Editing a minibinder against a VWFA domain-containing protein

A tyrosine on one of the target's helices marks this binding site, with a histidine, an isoleucine and several positively charged side chains nearby. The target is a VWFA domain-containing protein, possibly just one domain of it, and the binder is a helical miniprotein of 71 residues. Every structure and binding outcome here is a computational prediction, with nothing measured.

Target sequence: MKKNLTELVFILDRSGSMQGLEGDTIGGFNAMLEKQKKEPGEAFVSTVLFDDHAEILHDRVKVEEVRPITDAEYYVRGCTALLDAIGGAIRHIGNIHKYARSEDVPEHTLFVITTDGMENASRRYSAQEVKQMIQRQKEKYGWEFLFLGANIDAVQTAGHLGITPDRAVNYHSDSMGTRLNYETVSQAVSTVRCSAPLDEHWKDAIEEDFQNRKR

Starting binder: DDEERELAEDLRDDFEWFRQLVRRPDDRGESEARRALLRRFAEKFEEYVRRLDPPDEEFRRAVLAFVRRFR

Backbone model:
């Protein structure tokens, strides 16, 4: 494995339920990436946007080469093909690692999944298939998966995918909650890139905000 | 061992994934890095198809014909 190299995979919901949050999503994601460009070590960024389908916006772009996204790339419409987005990304990144030279495989792999709605449009992967894929990558290769959900029971939904409660969090689907997600995710990403353990407290700010502003 | 068993079970689907990867439009300016990456993948597919047990001569021939473009 290549030391000080992290594979970052962002799976971002752009379905119709995200309407009104485009600016906060674009701003939060871009600010997070700018912070990550200043961190030591190397990172590849993959960005998958999903609605009825999954679209790869970035495919293993060096973090310093990722340009800010705009409303030309991030716009909202359609349904929620969450399972296809996750399954497709795991397959793609997993195959890249499988067929790479062992010295080129990144030391760390982190998936960050955000959704503002329930799965309702996937055609290629079932929840059971995605669960098996996630469990395999976690157990065999030490991949980390973070799940941030709004308007759903994020812990229950993540559990059906093999993501433990300490890696899942509910958030408020509003401007404040969206900005806080990317700030919190930026810290979690930095923790992983530094080879530090990611404990259950990574999500404390999001969880505190969710509880304090219920409704 | 578990790595070899997994290799044998998935190699056909993985090769279809590789074929689709190659067919994606080239990004300008990154062609050399992309070509080097694809060449390394082709080398691995060539190695792995040779190791299949039981052998699959038709599949092996198809893989070798396809990966020659990266030599």
């Amino acid at each position: 494995m290549k030391k000080n190299l992290t594979e970052l995979v962002f799976i971002l919901d752009r379905s119709g339920s995200m309407q009104g949050l485009e600016g906060d999503t674009i701003g939060g994601f871009n600010a997070m990436l700018e912070k990550q460009k200043k961190e030591p070590g190397e990172a590849f960024v993959s960005t998958v946007l999903f609605d009825d389908h999954a679209e790869i916006l970035h495919d293993r772009v060096k973090v310093e080469e990722v340009r800010p996204i705009t409303d030309a790339e991030y716009y909202v419409r359609g349904c929620t093909a969450l399972l296809d987005a996750i399954g497709g990304a795991i397959r793609h990144i997993g195959n890249i690692h499988k067929y790479a030279r062992s010295e080129d495989v990144p030391e760390h792999t982190l998936f960050v999944i955000t959704t503002d709605g329930m799965e309702n449009a996937s055609r290629r992967y079932s929840a059971q298939e995605v669960k098996q894929m996630i469990q395999r990558q976690k157990e065999k290769y030490g991949w980390e998966f973070l799940f941030l959900g709004a308007n759903i029971d994020a812990v229950q939904t993540a559990g059906h995918l093999g993501i433990t409660p300490d890696r899942a969090v509910n958030y408020h689907s509003d401007s404040m909650g969206t900005r806080l997600n990317y700030e919190t995710v930026s810290q979690a990403v930095s923790t992983v890139r530094c080879s530090a353990p990611l404990d259950e407290h990574w999500k404390d700010a999001i969880e505190e905000d969710f509880q304090n502003r219920k409704r | 061992d578990d790595e070899e068993r997994e290799l044998a079970e998935d190699l056909r689907d993985d090769f279809e994934w590789f074929r689709q990867l190659v067919r994606r439009p080239d990004d300008r300016g990154e062609s050399e890095a992309r070509r080097a990456l694809l060449r390394r993948f082709a080398e691995k597919f060539e190695e792995y198809v040779r190791r299949l047990d039981p052998p699959d001569e038709e599949f092996r021939r198809a893989v070798l014909a396809f990966v020659r473009r990266f030599r």

In the starting model, the binder's Leu11, Asp14, Phe41, Lys44, Phe45 and Tyr48 surround that tyrosine, the target's Tyr99. Edits always refer to the binder. Each variant is made from and compared with the working design, the best one so far.

Variant 1. Problem: Is the E6R variant likely to gain or lose affinity for the target? Solution: Likely neither; predicted affinity holds. Glu6, in the binder's first helix, forms salt bridges with the target's Arg136 and Lys140, whereas arginine finds no lasting partner. Reversing the charge costs so little that these bridges probably contribute little. The working design keeps Glu6.

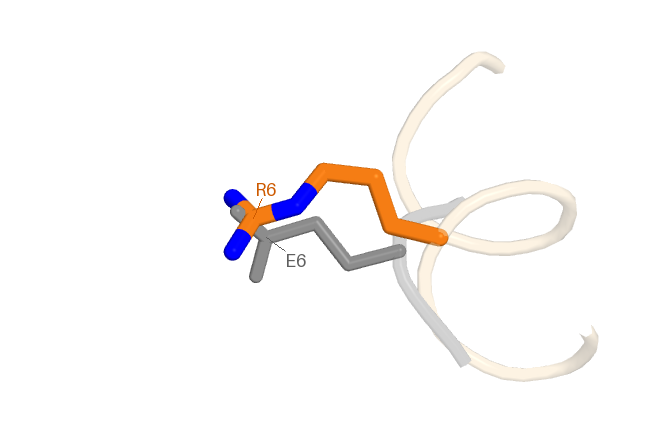
E6R, with the old binder overlaid and no target residue near enough to draw; close-ups show old side chains in gray, new ones in orange and target residues in blue. Throughout, dashed lines are the polar contacts of just the one model drawn; the text counts only contacts that most of the models share.

Variant 2. Problem: In your opinion, does F41S push the binder's affinity up or down? Solution: Far down, the prediction says. Phe41, in the second helix, rests against the target's Ile96, Tyr99 and Ala100, while the small, polar serine only grazes Tyr99. The binder's Phe18 and Leu37 pick up contacts, but its Trp17 loses a hydrogen bond to the target's His92 and its packing against Ile96. The phenyl ring seems to fill a hydrophobic space and steady its neighbours. Phe41 stays.

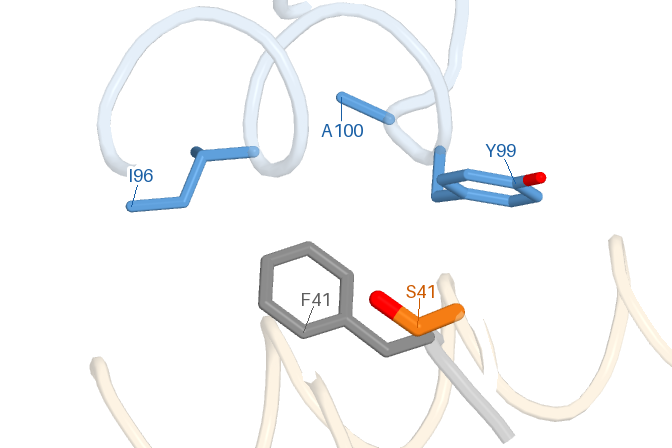
F41S beside the target's Ile96, Tyr99 and Ala100.

Variant 3. Problem: Is this binder improved by L21Y, G29A and R40Q? Solution: It appears so; predicted binding is stronger. In the first helix, Leu21 hardly reaches the target's His92, but the larger tyrosine lies against it. In the second, Arg40 holds its positive charge close to the target's Arg101. Neutral glutamine keeps that packing without the repulsion and hydrogen-bonds to the target's Arg101 backbone and Asp104. Loop position 29 makes no lasting contact either way, and Glu6 loses its salt bridges. Tyr21 and Gln40 are both plausible contributors, though their effects cannot be separated. All three edits enter the working design.

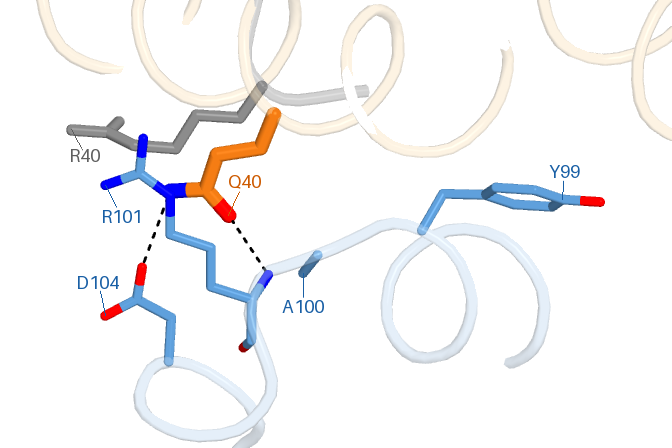
R40Q among the target's Tyr99, Ala100, Arg101 and Asp104.

Variant 4. Problem: Is binding lower or higher after D1S, Y48K and A62E? Solution: Neither; the prediction is essentially the same. Position 1, at the binder's tip, and position 62, in its third helix, have no steady hold on the target. Lys48 leans on the target's Tyr99 as Tyr48 does, presumably through its hydrocarbon stem, so a ring seems optional here. The binder's Lys44 gains a hydrogen bond to the target's Ala100 backbone, while its Glu43 loses a salt bridge to Arg101. The working design is unchanged.

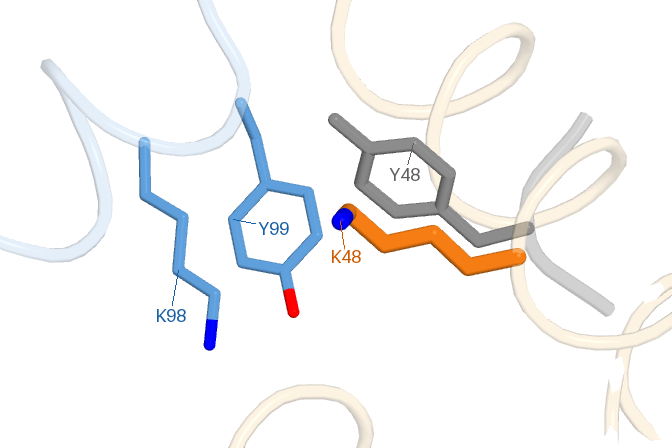
Y48K next to the target's Lys98 and Tyr99.

Variant 5. Problem: Suppose you are deciding whether to order the Y21R variant. Does it bind better or worse than the working design? Solution: Much worse; predicted binding drops sharply. Tyr21 sets its ring against the target's His92, whereas arginine merely brushes Asp59, His92 and Ile96. The binder's Gln40 also loses its grip on the target's Arg101, despite new packing by Phe18 and Leu37. A flexible, charged side chain seems a poor substitute for the ring. This lone edit points to position 21 as important, and Tyr21 stays.

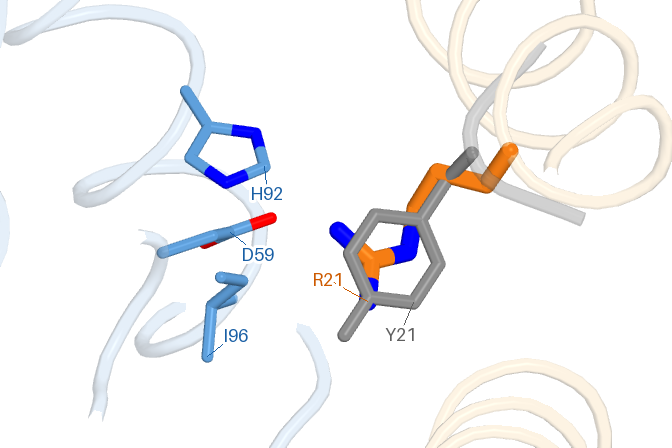
Y21R near the target's Asp59, His92 and Ile96.

Variant 6. Problem: Assess whether D14E, E30D and F45Y are likely to raise or lower affinity. Solution: Likely to lower it greatly, and no reliable bound arrangement is predicted. In the working design, Asp14 of the first helix bridges to the target's Arg91 and Lys98 and hydrogen-bonds to Asn95 and Tyr99. Glutamate's extra carbon might overshoot this network. Phe45, in the second helix, adjoins the target's Tyr99, where an added hydroxyl might not fit. Glu30 sits in a loop without a steady partner. With no trustworthy new contacts, the cause remains open, and the edits are dropped.

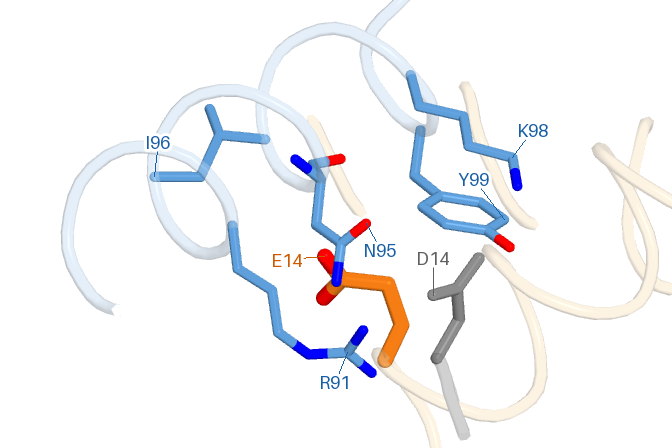
D14E overlaid on the earlier design's pose, with the target's Arg91, Asn95, Ile96, Lys98 and Tyr99.

Variant 7. Problem: Would you say Q40M, F41Y and E43I push affinity up or down? Solution: Steeply down in the prediction, which cannot place the binder with confidence. All three lie in the second helix. Methionine lacks the amide through which Gln40 bonds to the target's Arg101 and Asp104. Tyrosine adds a polar group where Phe41 meets the target's Ile96 and Tyr99, and isoleucine cannot replace Glu43's salt bridge to Arg101. Any of these could contribute, and none is kept.

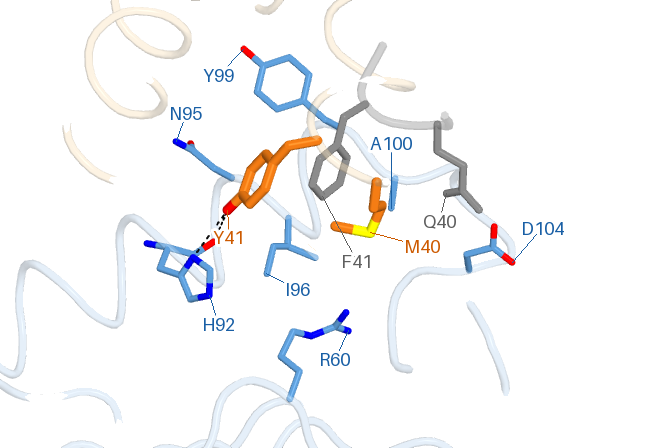
F41Y and Q40M with nearby target residues, including Ile96, Tyr99, Ala100 and Asp104.

Variant 8. Problem: Is the binder improved by D13T, R28K and E43Q? Solution: It appears not; predicted binding stays level. Asp13, in the first helix, has a backbone hydrogen bond with the target's Arg91, which threonine only skims. Loop position 28 has no lasting contact before or after. Gln43 gives up the salt bridge to the target's Arg101, so that bridge looks dispensable, as variant 4 also suggests. The working design stands.

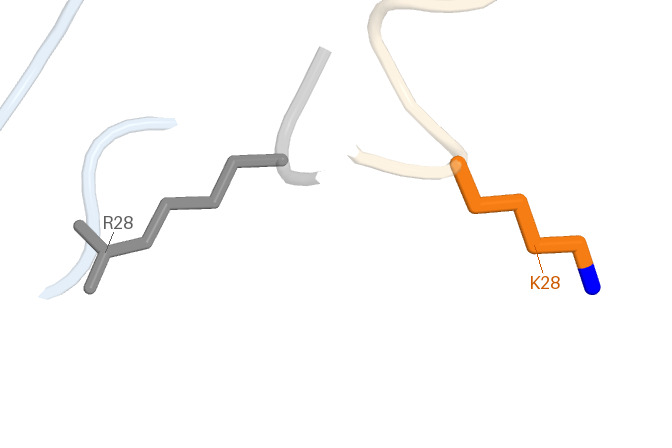
R28K, with the old binder overlaid and no target residue within drawing range.

Variant 9. Problem: Is binding lower or higher after E30T, Q40E and E43D? Solution: Far lower, as modelled. Glu40 trades glutamine's bonds to the target's Arg101 and Asp104 for packing against Tyr99. A negative charge may look attractive beside an arginine, but glutamate cannot donate hydrogen bonds and could repel Asp104. The shorter Asp43 loses the bridge to Arg101, Thr30 stays clear of the target, and the binder's Trp17 loses its bond to the target's His92. Since the bridge seems dispensable, position 40 is the likeliest cause, though unproven. The edits are discarded.

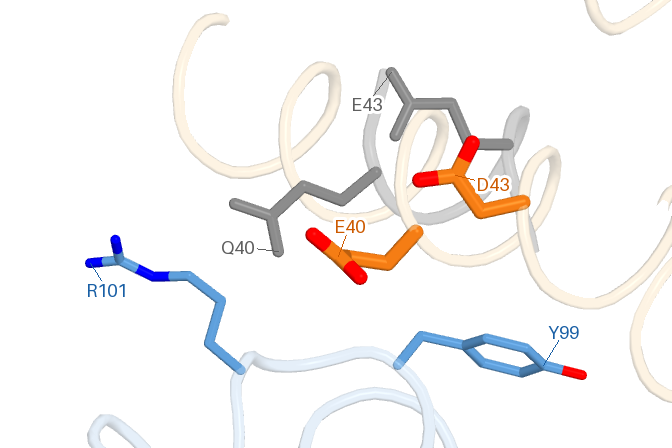
Q40E and E43D, with the old binder overlaid, beside the target's Tyr99 and Arg101.

Variant 10. Problem: You are considering an order for the variant with L11Q, R24M and E43L. Does it bind better or worse than the working design? Solution: Much worse, by prediction. In the first helix, polar Gln11 keeps only a trace of leucine's contact with the target's Tyr99. In the loop, Met24 swaps arginine's salt bridge to the target's Asp59 for packing against His92. Leu43 has no steady partner, and the binder's Trp17 and Gln40 lose their hydrogen bonds. The Asp59 bridge may help position the binder, but no edit can be singled out. None carries forward.

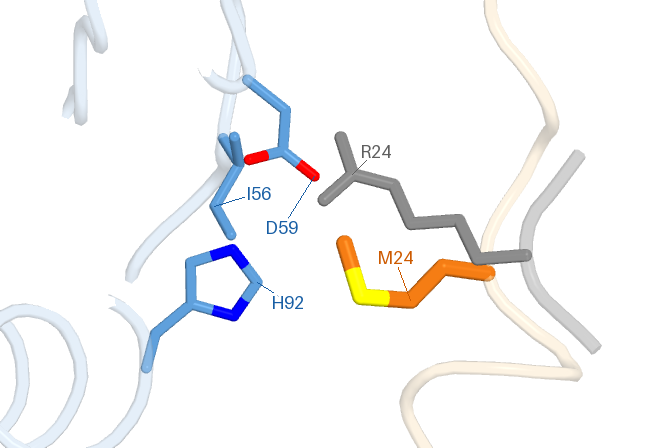
R24M near the target's Ile56, Asp59 and His92.

Variant 11. Problem: Is the variant with Y21R, Q40F and E43Y likely to gain or lose affinity? Solution: Likely to lose a great deal, with no dependable binding geometry predicted. Arg21 removes the ring beside the target's His92, and the aromatics at 40 and 43 displace polar side chains facing its Arg101 and Asp104. Y21R alone already brings a large predicted loss, so this says little about the other two edits. The working design remains as it is.

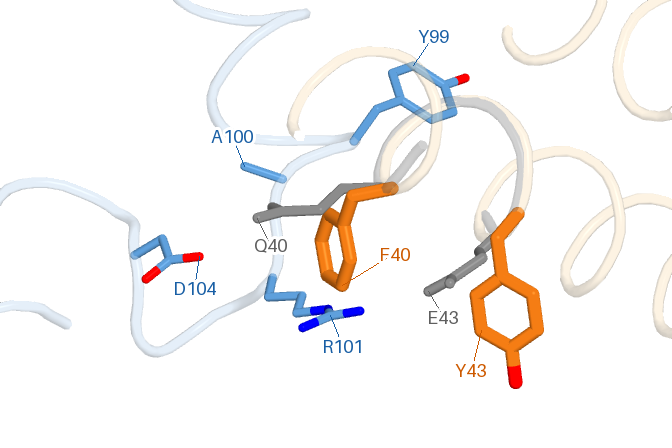
Q40F and E43Y overlaid on the earlier design's pose, with the target's Tyr99, Ala100, Arg101 and Asp104.

Variant 12. Problem: What is your view: do R12K, D26A and L37D push affinity up or down? Solution: Down, according to the model. Positions 12 and 26 make no steady target contact. Leu37, in the second helix, lightly touches the target's Arg60, Ile96 and Ala100, and aspartate forms a salt bridge with Arg60. The binder's Glu6 and Asp10 gain bridges too, but Leu11 loses the target's Tyr99 and Phe41 loses Ile96. A charge beside the hydrophobic patch may cost more than the bridges return. These edits are set aside.

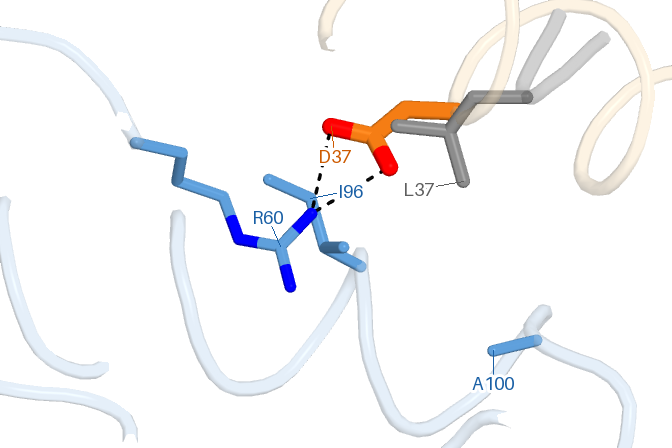
L37D beside the target's Arg60, Ile96 and Ala100.

Variant 13. Problem: Is this binder improved by Y48L? Solution: It appears so; computed binding strengthens. Leucine, in the second helix, packs against the target's Tyr99 just as tyrosine does. The binder's Glu6 and Asp10 gain salt bridges to the target's Arg136 and Lys98, while Leu11 leaves Tyr99. Those same shifts occur in variant 12, so the contacts do not fully explain the gain. Compact, nonpolar leucine may simply fit more comfortably than tyrosine or lysine. Y48L joins the working design.

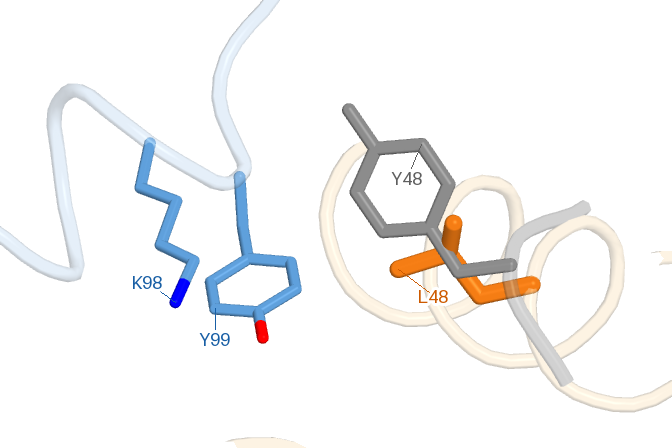
Y48L next to the target's Lys98 and Tyr99.

Variant 14. Problem: Is binding lower or higher after Q20E, R28G and A33I? Solution: Neither; modelled binding is about the same. Position 20 in the first helix and loop position 28 have no lasting partners before or after. In the second helix, Ile33 reaches the target's Lys62, which alanine does not, yet the set brings no evident benefit. The working design holds.

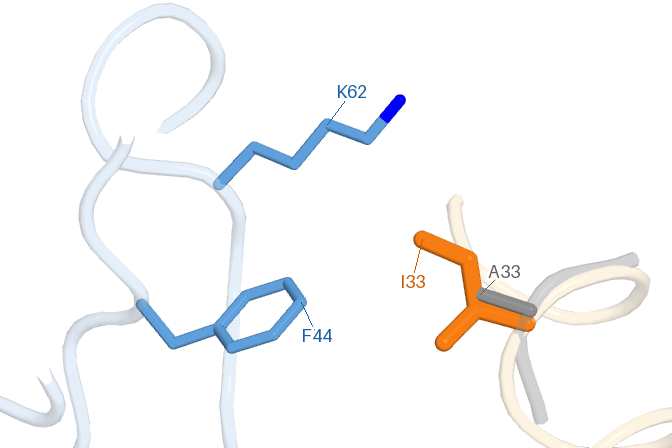
A33I near the target's Phe44 and Lys62.

Variant 15. Problem: Imagine ordering the variant with A33I alone. Does it bind better or worse than the working design? Solution: Neither; it is predicted to bind about equally. Ala33 has no steady contact, while isoleucine rests against the target's Phe44 and Lys62. With the edit isolated, extra packing at this apparently peripheral spot seems to add little. Ala33 stays.

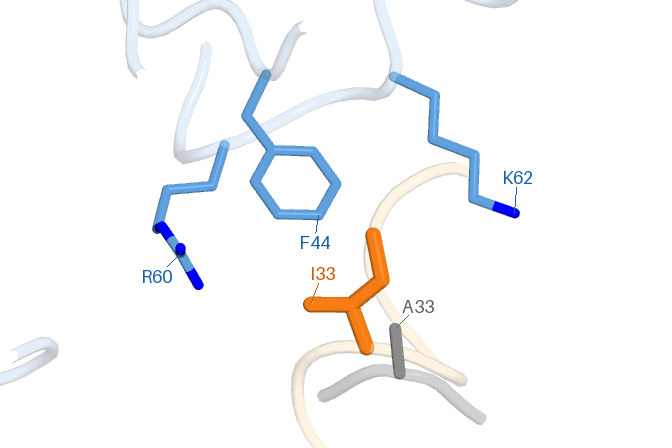
A33I with the target's Phe44, Arg60 and Lys62.

The best design overall is variant 13, carrying L21Y, G29A, R40Q and Y48L. It is predicted to bind better than the starting design, with a confidently modelled interface.

Final binder: DDEERELAEDLRDDFEWFRQYVRRPDDRAESEARRALLRQFAEKFEELVRRLDPPDEEFRRAVLAFVRRFR

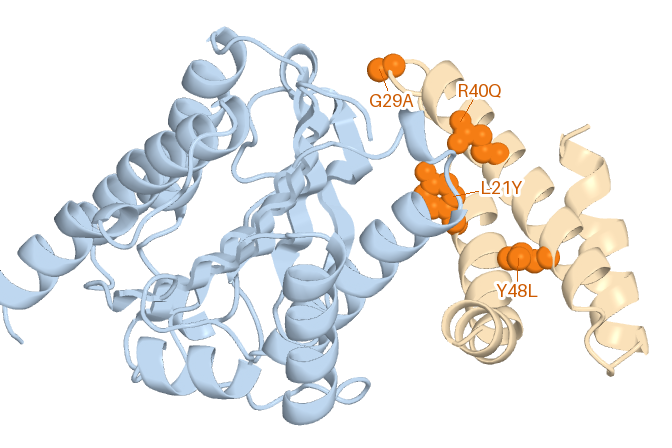
The final complex, with the target in pale blue, the binder in pale orange and side chains that differ from the start as orange spheres.

What, then, does this target want? The predictions favor nonpolar packing around its Tyr99, Ile96 and Ala100, supplied by the binder's Phe41, Phe45 and a compact Leu48. They favor a ring at binder position 21 against the target's His92, alongside Trp17, and a neutral hydrogen-bonding glutamine at 40 facing Arg101 and Asp104. The binder's Asp14, paired with the target's Arg91 and Lys98, and its Arg24, paired with Asp59, look worth keeping, although neither is edited alone.

The predictions weigh against a small polar residue at binder position 41 and arginine at 21. Less certainly, because the edits come in groups, they disfavor an acidic or hydrophobic side chain at 40 and an acid at 37. Salt bridges from positions 6 and 43 and added bulk at 33 seem to matter little, so preserving the central packing and hydrogen bonds looks more useful than adding contacts at the rim.